# Mutating a nanobody against a CRM domain-containing protein

Target, a CRM domain-containing protein from Sulfodiicoccus acidiphilus: MSVGKRGLTEGSLNEISKRLKREGILKVRMRVAVEDRERFAVDASRRLGAKLLEVRGNTFIVVRDEASTGRGKGSS

Starting nanobody, numbered sequentially along the chain: QVQLQESGGGLVQAGGSLRLSCAASGRTSSIDVVAWFRQTPGKEREFVAAISLSRNRALYADSVKGRLTISRGNAKNTVSLQMNVLKPDDTAVYYCAAFVFTRGEESDYWGQGTQVTVSS

Folding the sequences together gives this model.
């Protein structure tokens, strides 16, 4: 799964969150250059309510955080 | 194609230990992440632990942190989950999953599961 030149939009976050809930683990590709890939991945993981497994090149792997699952349903 | 076989489940008293193993066969060189999930009847599968095979880095669910350890096994193409200080809440079917990330497509493979039962 990839993030385009606009970065993490609300639409991208929603799509990633849905896939992450379904699949449990996702690899996200940063298609645009970012100054600090680690910081971007950490921020993205926080906004997703996910745990960050690793950052590797232009990709990072996130895992569904069980603590956040109920909050996603309750915030609609 | 990747095939996974779990082993090591069983019945154990609270406070006890078990070691689960996940043996992979087939196109195992393509596996990026191996993870354990668990499920109780009527509930969604929940994440337990994952290991990145390229980086040998592990990640744990908060509910199991400090009690469970995921590692590469001694046997080729195996991953182990050492489970210590087990609690009744750890009772579930444990599934091993392998994740392969390819261009434009993501594939995941699952074992049949192994039952872990922790009695009080």
């Amino acid at each position: 799964m990839s993030v385009g030149k606009r970065g993490l939009t609300e639409g991208s976050l929603n799509e990633i969150s849905k896939r992450l809930k379904r699949e449990g683990i996702l690899k996200v590709r940063m298609r645009v250059a970012v100054e600090d890939r680690e910081r971007f991945a950490v921020d993205a993981s926080r906004r997703l309510g996910a745990k960050l497994l690793e950052v590797r090149g232009n990709t990072f792997i996130v895992v569904r955080d069980e603590a956040s699952t109920g909050r996603g349903k309750g915030s609609s | 194609q990747v095939q996974l076989q779990e082993s090591g489940g069983g019945l154990v008293q609270a406070g006890g230990s078990l070691r689960l193993s996940c043996a992979a066969s087939g196109r195992t060189s393509s596996i990026d992440v191996v993870a354990w999930f668990r499920q109780t009847p009527g509930k969604e599968r929940e994440f337990v632990a994952a290991i990145s095979l390229s980086r040998n880095r592990a990640l744990y669910a908060d509910s199991v942190k400090g009690r469970l350890t995921i590692s590469r096994g001694n046997a080729k193409n195996t991953v182990s989950l050492q489970m210590n200080v087990l609690k009744p809440d750890d009772t579930a079917v444990y599934y091993c999953a392998a994740f392969v990330f390819t261009r434009g497509e993501e594939s995941d493979y699952w074992g049949q599961g192994t039952q872990v039962t922790v009695s009080s």

All structures and binding outcomes here are predictions, with no measurements behind them.

## Round 1: Arg57Asn, Phe99Ser

Problem: Are Arg57Asn (CDR2) and Phe99Ser (CDR3) a predicted upgrade over the starting design?

Solution: No, a downgrade. Asn57 gains a hydrogen bond to the backbone of target Leu53, but Ser99 only grazes target Ile25, where phenylalanine packed. Binder Phe47 also loses target Glu66. Lost hydrophobic cover probably outweighs the new bond, and the starting design remains the running best.

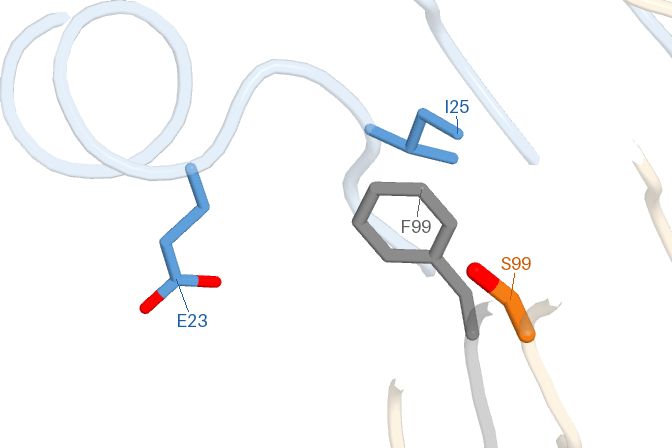
Phe99Ser near target Glu23 and Ile25, with the old side chain gray, the new one orange and target residues blue. Dashes in these pictures mark polar contacts in a single prediction; the text follows the consensus of the predictions, so the two can differ.

## Round 2: Val33Ile, Arg57Val

Problem: Do Val33Ile (CDR1) and Arg57Val push predicted affinity up or down?

Solution: Down. Ile33 reaches target Ile61 as well as Leu53, but Val57 gives up arginine's faint touch on target Leu53, and binder Phe47 loses its backbone hydrogen bond to target Glu66. Neither mutation is kept.

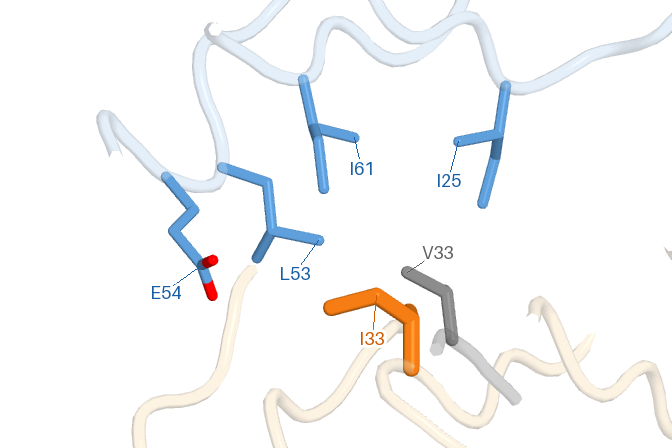
Val33Ile near target Ile25, Leu53, Glu54 and Ile61.

## Round 3: Ser54Arg, Glu106Phe, Asp108Arg

Problem: Classify the computed effect of Ser54Arg (CDR2) with Glu106Phe and Asp108Arg (CDR3): enhancing, neutral or detrimental?

Solution: Enhancing, and this becomes the running best. Glu106 paired with target Arg19 but sat near acidic target Glu23. Phe106 instead rests against Glu23, while Arg108, replacing an idle aspartate, forms a salt bridge and a backbone hydrogen bond with it. Better charge matching plausibly outweighs Arg54 trading a hydrogen bond to target Arg56 for like-charge proximity.

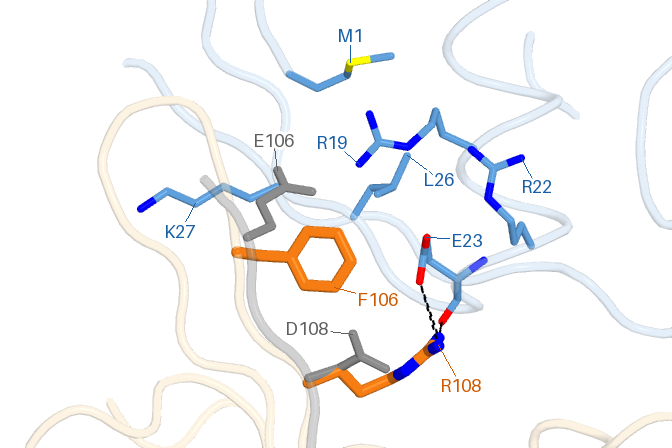
Glu106Phe and Asp108Arg near target Arg19, Arg22 and Glu23.

## Round 4: Ala35Ser, Arg55Trp, Phe106Arg

Problem: Is predicted binding lower or higher after Ala35Ser (CDR1), Arg55Trp (CDR2) and Phe106Arg?

Solution: Neither; essentially the same, so the running best stands. Ser35, like alanine, skims target Ile25. Trp55 keeps target Arg56 but loses Glu54. Arg106 forms a salt bridge with target Glu23 yet approaches positive Arg22, effects that may cancel.

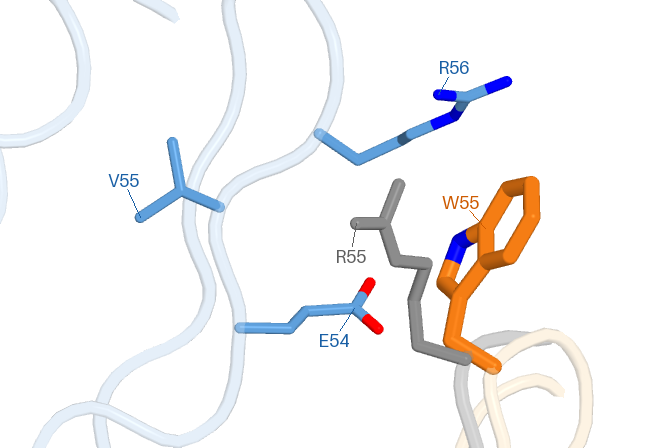
Arg55Trp near target Glu54, Val55 and Arg56.

## Round 5: Arg54Gly, Leu59Phe, Arg108Gln

Problem: Do Arg54Gly, Leu59Phe (CDR2) and Arg108Gln upgrade the running best's predicted binding?

Solution: No, they are a large downgrade and are dropped. The complex cannot be modelled reliably, leaving the new contacts unknown. Glutamine cannot form Arg108's salt bridge with target Glu23, and a rigid ring may fit poorly where Leu59 nestled against target Lys51, Leu53 and Val63.

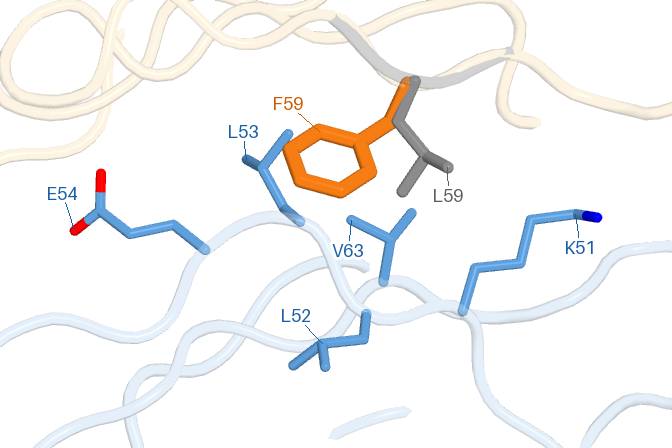
Leu59Phe laid onto the earlier design's pose, near target Lys51, Leu53 and Val63.

## Round 6: Arg57Leu, Glu105Val

Problem: Which way do Arg57Leu and Glu105Val (CDR3) move expected affinity?

Solution: Up, giving a new running best. Their own contacts do not explain it: position 57 still just brushes target Leu53, and 105 still has no steady partner. The benefit may be indirect, as binder Phe101 gains target Ile25 and binder Arg108 bonds to the backbone of target Arg22.

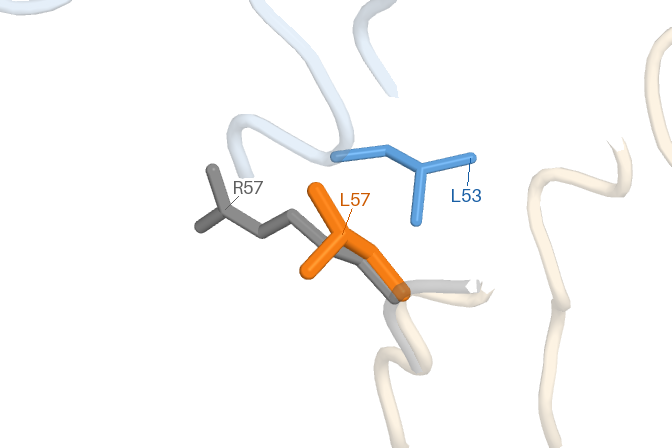
Arg57Leu near target Leu53.

## Round 7: Ala50Phe, Arg54Ser, Arg108Lys

Problem: Are Ala50Phe (CDR2), Arg54Ser and Arg108Lys predicted to be enhancing, neutral or detrimental?

Solution: Strongly detrimental, so none is kept. Phe50 presses against target Ile25, Leu53 and Val63, where alanine made little contact, and Ser54 hydrogen-bonds to target Glu54 and Arg56. Lys108 retains the salt bridge but loses arginine's bonds to the backbone of target Arg22 and Glu23. The ring may also crowd its neighbors, since binder Val33 and Phe47 lose contacts.

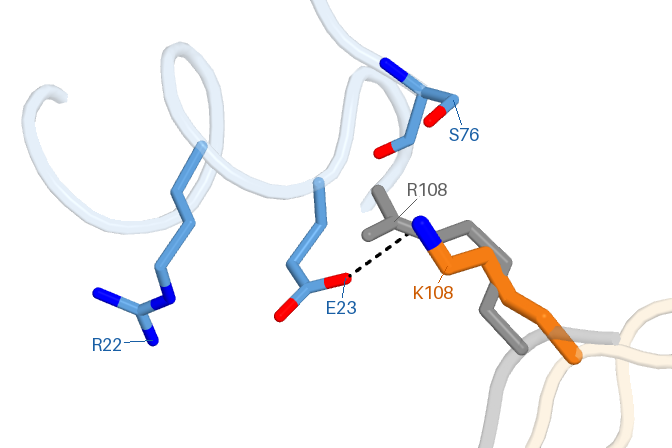
Arg108Lys near target Arg22 and Glu23.

## Round 8: Arg54Gly, Leu59Tyr, Phe99His

Problem: Is modelled binding lower or higher after Arg54Gly, Leu59Tyr and Phe99His?

Solution: Far lower, and the running best stands. No dependable binding geometry emerges. Histidine offers a more polar partner for target Ile25 than Phe99 did. Glycine at 54 and a ring at 59 also appear together in round 5, so their effects cannot be separated.

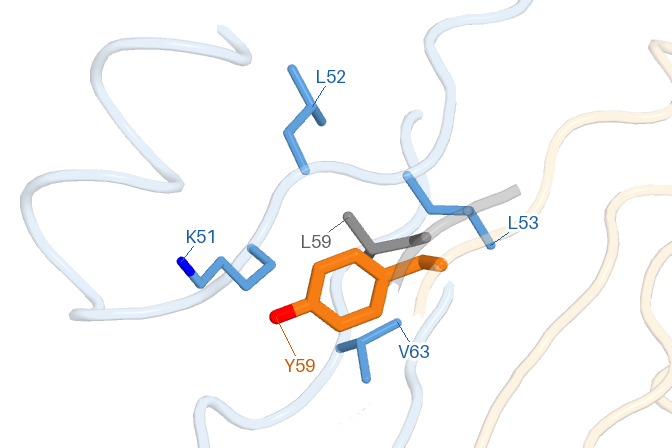
Leu59Tyr near target Lys51, Leu53 and Val63.

## Round 9: Ala50Phe, Leu57Phe

Problem: Are Ala50Phe and Leu57Phe a predicted upgrade over the running best?

Solution: No, a large downgrade, and both are discarded. The nanobody's placement becomes uncertain. Both original residues lay at the edge of target Leu53, so the added rings may overcrowd that surface.

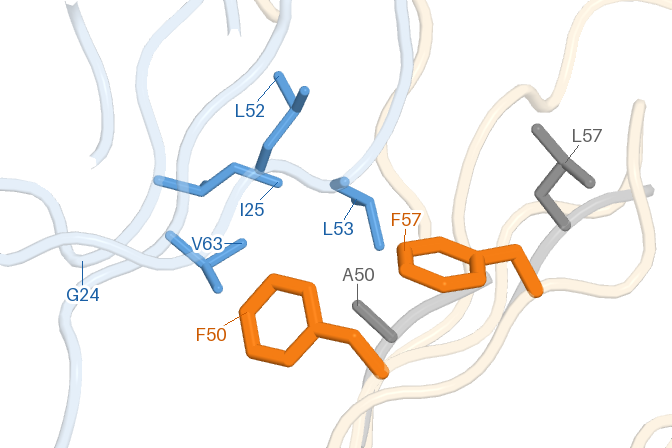
Ala50Phe and Leu57Phe near target Ile25, Leu53 and Val63.

## Round 10: Ile31Thr, Phe101Met

Problem: Do Ile31Thr (CDR1) and Phe101Met (CDR3) push computed affinity up or down?

Solution: Up, and both join the running best. Position 31 has no steady contact either way. Phe101 covered target Ile25, Leu26, Lys27 and Ile61, whereas Met101 meets only Lys27. The slimmer side chain may let others settle: binder Asp32 gains salt bridges to target Lys27 and Arg56, and binder Phe106 leaves target Glu23 and now lies along Ile25, Leu26 and Lys27.

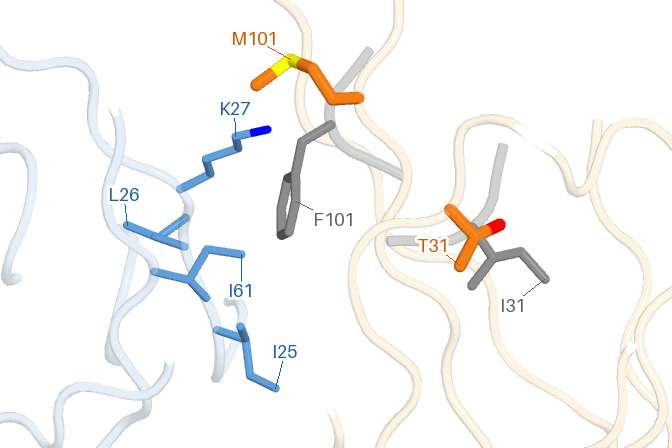
Phe101Met and Ile31Thr, with target Ile25, Leu26, Lys27 and Ile61.

## Round 11: Ala50Ile, Arg55Gly, Phe106Tyr

Problem: Classify the predicted effect of Ala50Ile, Arg55Gly and Phe106Tyr: enhancing, neutral or detrimental?

Solution: Strongly detrimental; the running best holds. Ile50 leans into target Ile25 and Leu53, but the nanobody shifts. Gly55 gives up arginine's packing with target Glu54 and Arg56 and its bond to the Val55 backbone. Tyr106 loses all steady contact. Bulk at 50 could be displacing the binder, though any of the mutations might contribute.

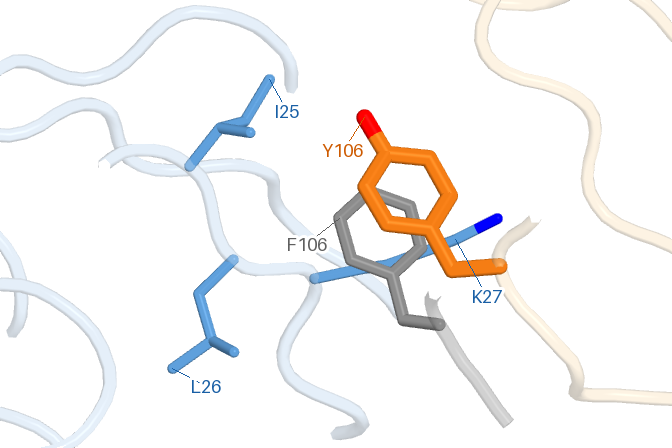
Phe106Tyr near target Ile25, Leu26 and Lys27.

## Round 12: Asp32Tyr, Arg55Lys

Problem: Is expected binding lower or higher after Asp32Tyr (CDR1) and Arg55Lys?

Solution: Lower, so neither is kept. Lys55 preserves arginine's contacts, which points toward position 32. Tyrosine there rests against target Lys27 and Ile61 but cannot replace aspartate's salt bridges to target Lys27 and Arg56.

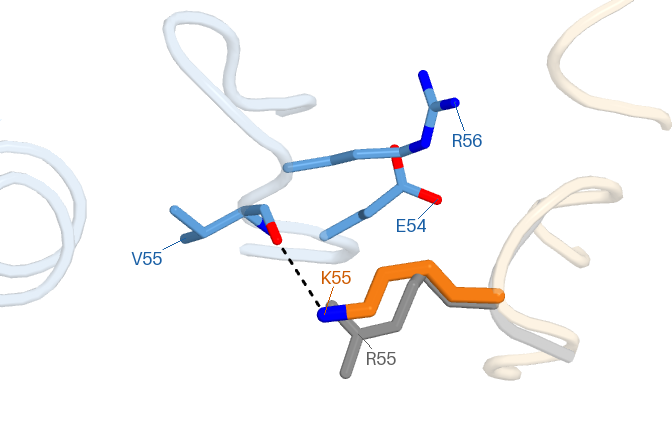
Arg55Lys near target Glu54, Val55 and Arg56.

## Round 13: Arg55Trp, Leu57Gln

Problem: Do Arg55Trp and Leu57Gln upgrade predicted binding?

Solution: No, they downgrade it and are dropped. Gln57 grazes target Leu53 as leucine did. Trp55 keeps target Arg56 but loses Glu54 and the Val55 backbone bond, and binder Asp32 loses its bridge to Arg56. Tryptophan accompanied no net loss in round 4, so any cost seems to depend on context.

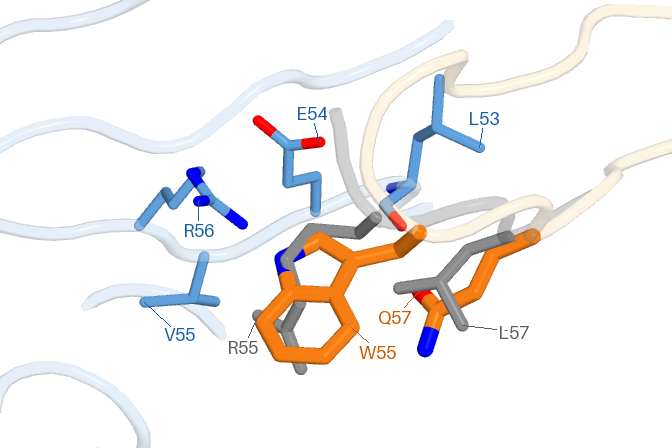
Arg55Trp and Leu57Gln near target Leu53, Glu54, Val55 and Arg56.

## Round 14: Arg54Thr, Leu57Ile

Problem: Which way do Arg54Thr and Leu57Ile push modelled affinity?

Solution: Neither direction, it seems, and the running best stays. Thr54 removes the like charge beside target Arg56 and hydrogen-bonds to target Glu54, while Ile57 remains marginal. Losing binder Asp32's bridge to Arg56 may offset those gains.

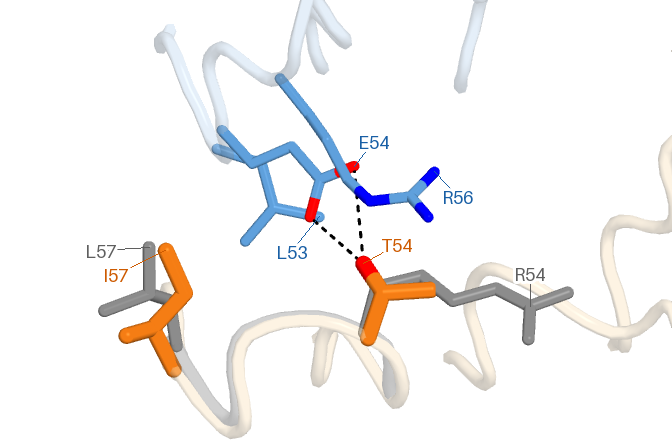
Arg54Thr and Leu57Ile near target Leu53, Glu54 and Arg56.

## Round 15: Ser52Lys, Arg55Tyr

Problem: Is the computed effect of Ser52Lys (CDR2) and Arg55Tyr enhancing, neutral or detrimental?

Solution: Strongly detrimental, so both are discarded. Ser52 fitted against target Leu53 and hydrogen-bonded to Glu54. Lysine forms a salt bridge with Glu54 but brings positive charge near target Lys27. Tyr55 bonds to target Arg56 while losing Glu54 and Val55, and binder Asp32's bridge to Arg56 disappears.

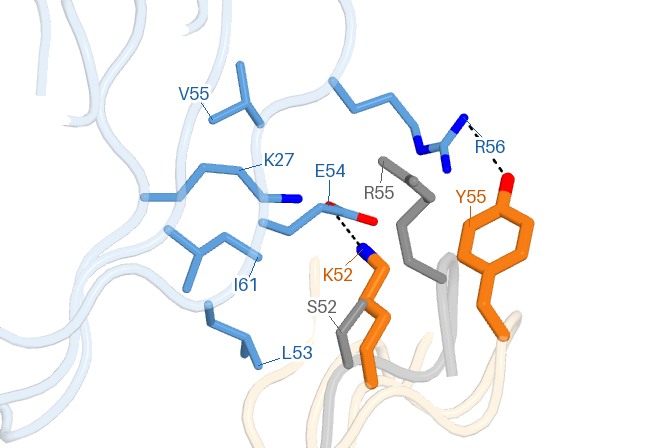
Ser52Lys and Arg55Tyr near target Lys27, Glu54 and Arg56.

## Round 16: Leu57Arg, Phe106Asn

Problem: Is predicted binding lower or higher after Leu57Arg and Phe106Asn?

Solution: Lower, and the running best is unchanged. Arg57 still only skims target Leu53. Asn106 exchanges the ring's broad contact with target Ile25, Leu26 and Lys27 for a hydrogen bond to the Lys27 backbone, probably a poor trade.

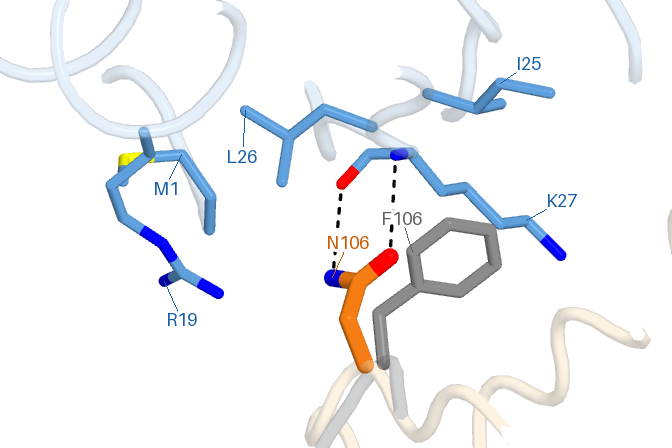
Phe106Asn near target Ile25, Leu26 and Lys27.

## Round 17: Leu57Trp, Phe99Leu, Arg108Ala

Problem: Are Leu57Trp, Phe99Leu and Arg108Ala a predicted upgrade?

Solution: No, a large downgrade, and none is kept. Trp57 engages target Leu53 and Glu54, and Leu99 reaches target Ile61 as well as Ile25. However, Ala108 loses the salt bridge to target Glu23 and the bond to Arg22. The nanobody shifts, bringing its Asp32 near acidic target Glu54, perhaps because CDR3 has lost an anchor.

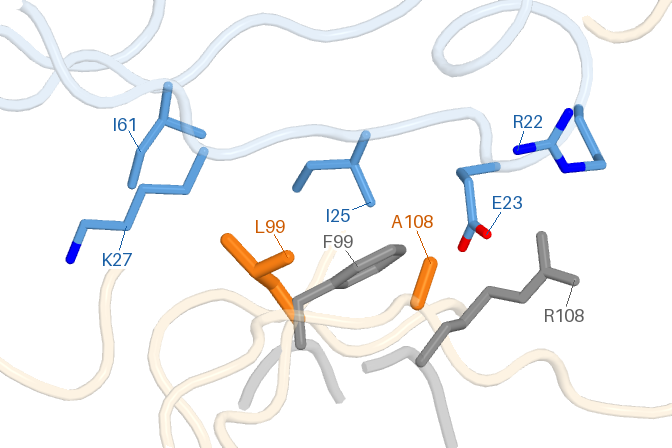
Arg108Ala and Phe99Leu near target Arg22, Glu23, Ile25 and Ile61.

## Round 18: Ser52Lys, Phe99Tyr

Problem: Do Ser52Lys and Phe99Tyr push expected affinity up or down?

Solution: Down, so both are dropped. Tyr99 keeps target Ile25 and adds a hydrogen bond to the Glu23 backbone. Lys52 again pairs with target Glu54 while approaching Lys27, and binder Asp32 again loses Arg56. The repetition suggests that lysine disturbs this charged cluster.

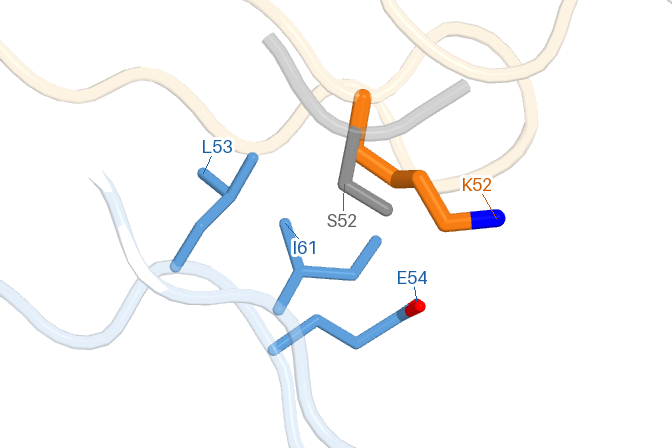
Ser52Lys near target Leu53, Glu54 and Ile61.

## The resulting design

The overall best comes from round 10 and carries Ile31Thr, Ser54Arg, Arg57Leu, Phe101Met, Glu105Val, Glu106Phe and Asp108Arg. It is predicted to bind far better than the starting nanobody, with a confidently modelled interface.

Final sequence: QVQLQESGGGLVQAGGSLRLSCAASGRTSSTDVVAWFRQTPGKEREFVAAISLRRNLALYADSVKGRLTISRGNAKNTVSLQMNVLKPDDTAVYYCAAFVMTRGVFSRYWGQGTQVTVSS

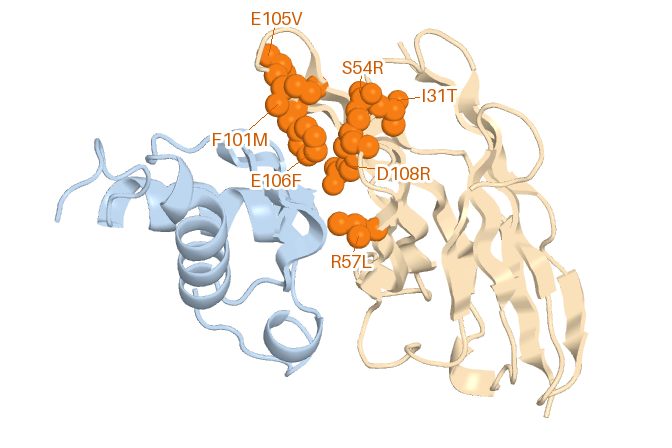
The whole final complex, with the target pale blue, the binder pale orange and side chains that differ from the start as orange spheres.

## What this target wants

The predictions favor hydrophobic cover over the target's strands, flanked by matched charges. Binder Phe99 and Phe106 cover target Ile25, with the slimmer Met101 alongside at Lys27. Binder Val33 and Leu59 cover target Leu53 and nearby Ile61 and Val63. Framework Phe37, Phe47 and Asp62 add contacts to target Ile25, Val63 and Lys51, respectively, though they are never varied.

At the flanks, the models favor an acid at binder 32 for target Lys27 and Arg56, and arginine at 108, which reaches both the charge of target Glu23 and the nearby backbone. They also favor small, polar Ser52 and a long basic side chain at 55. Position 54 appears to accept threonine, and 57 leucine or isoleucine.

Because mutations come in groups, individual blame remains an inference. Still, the predictions argue against bulk at binder 50, lysine at 52, large rings at 57, glycine at 54 combined with a ring at 59, acids near target Glu23, and small polar replacements for Phe99 or Phe106.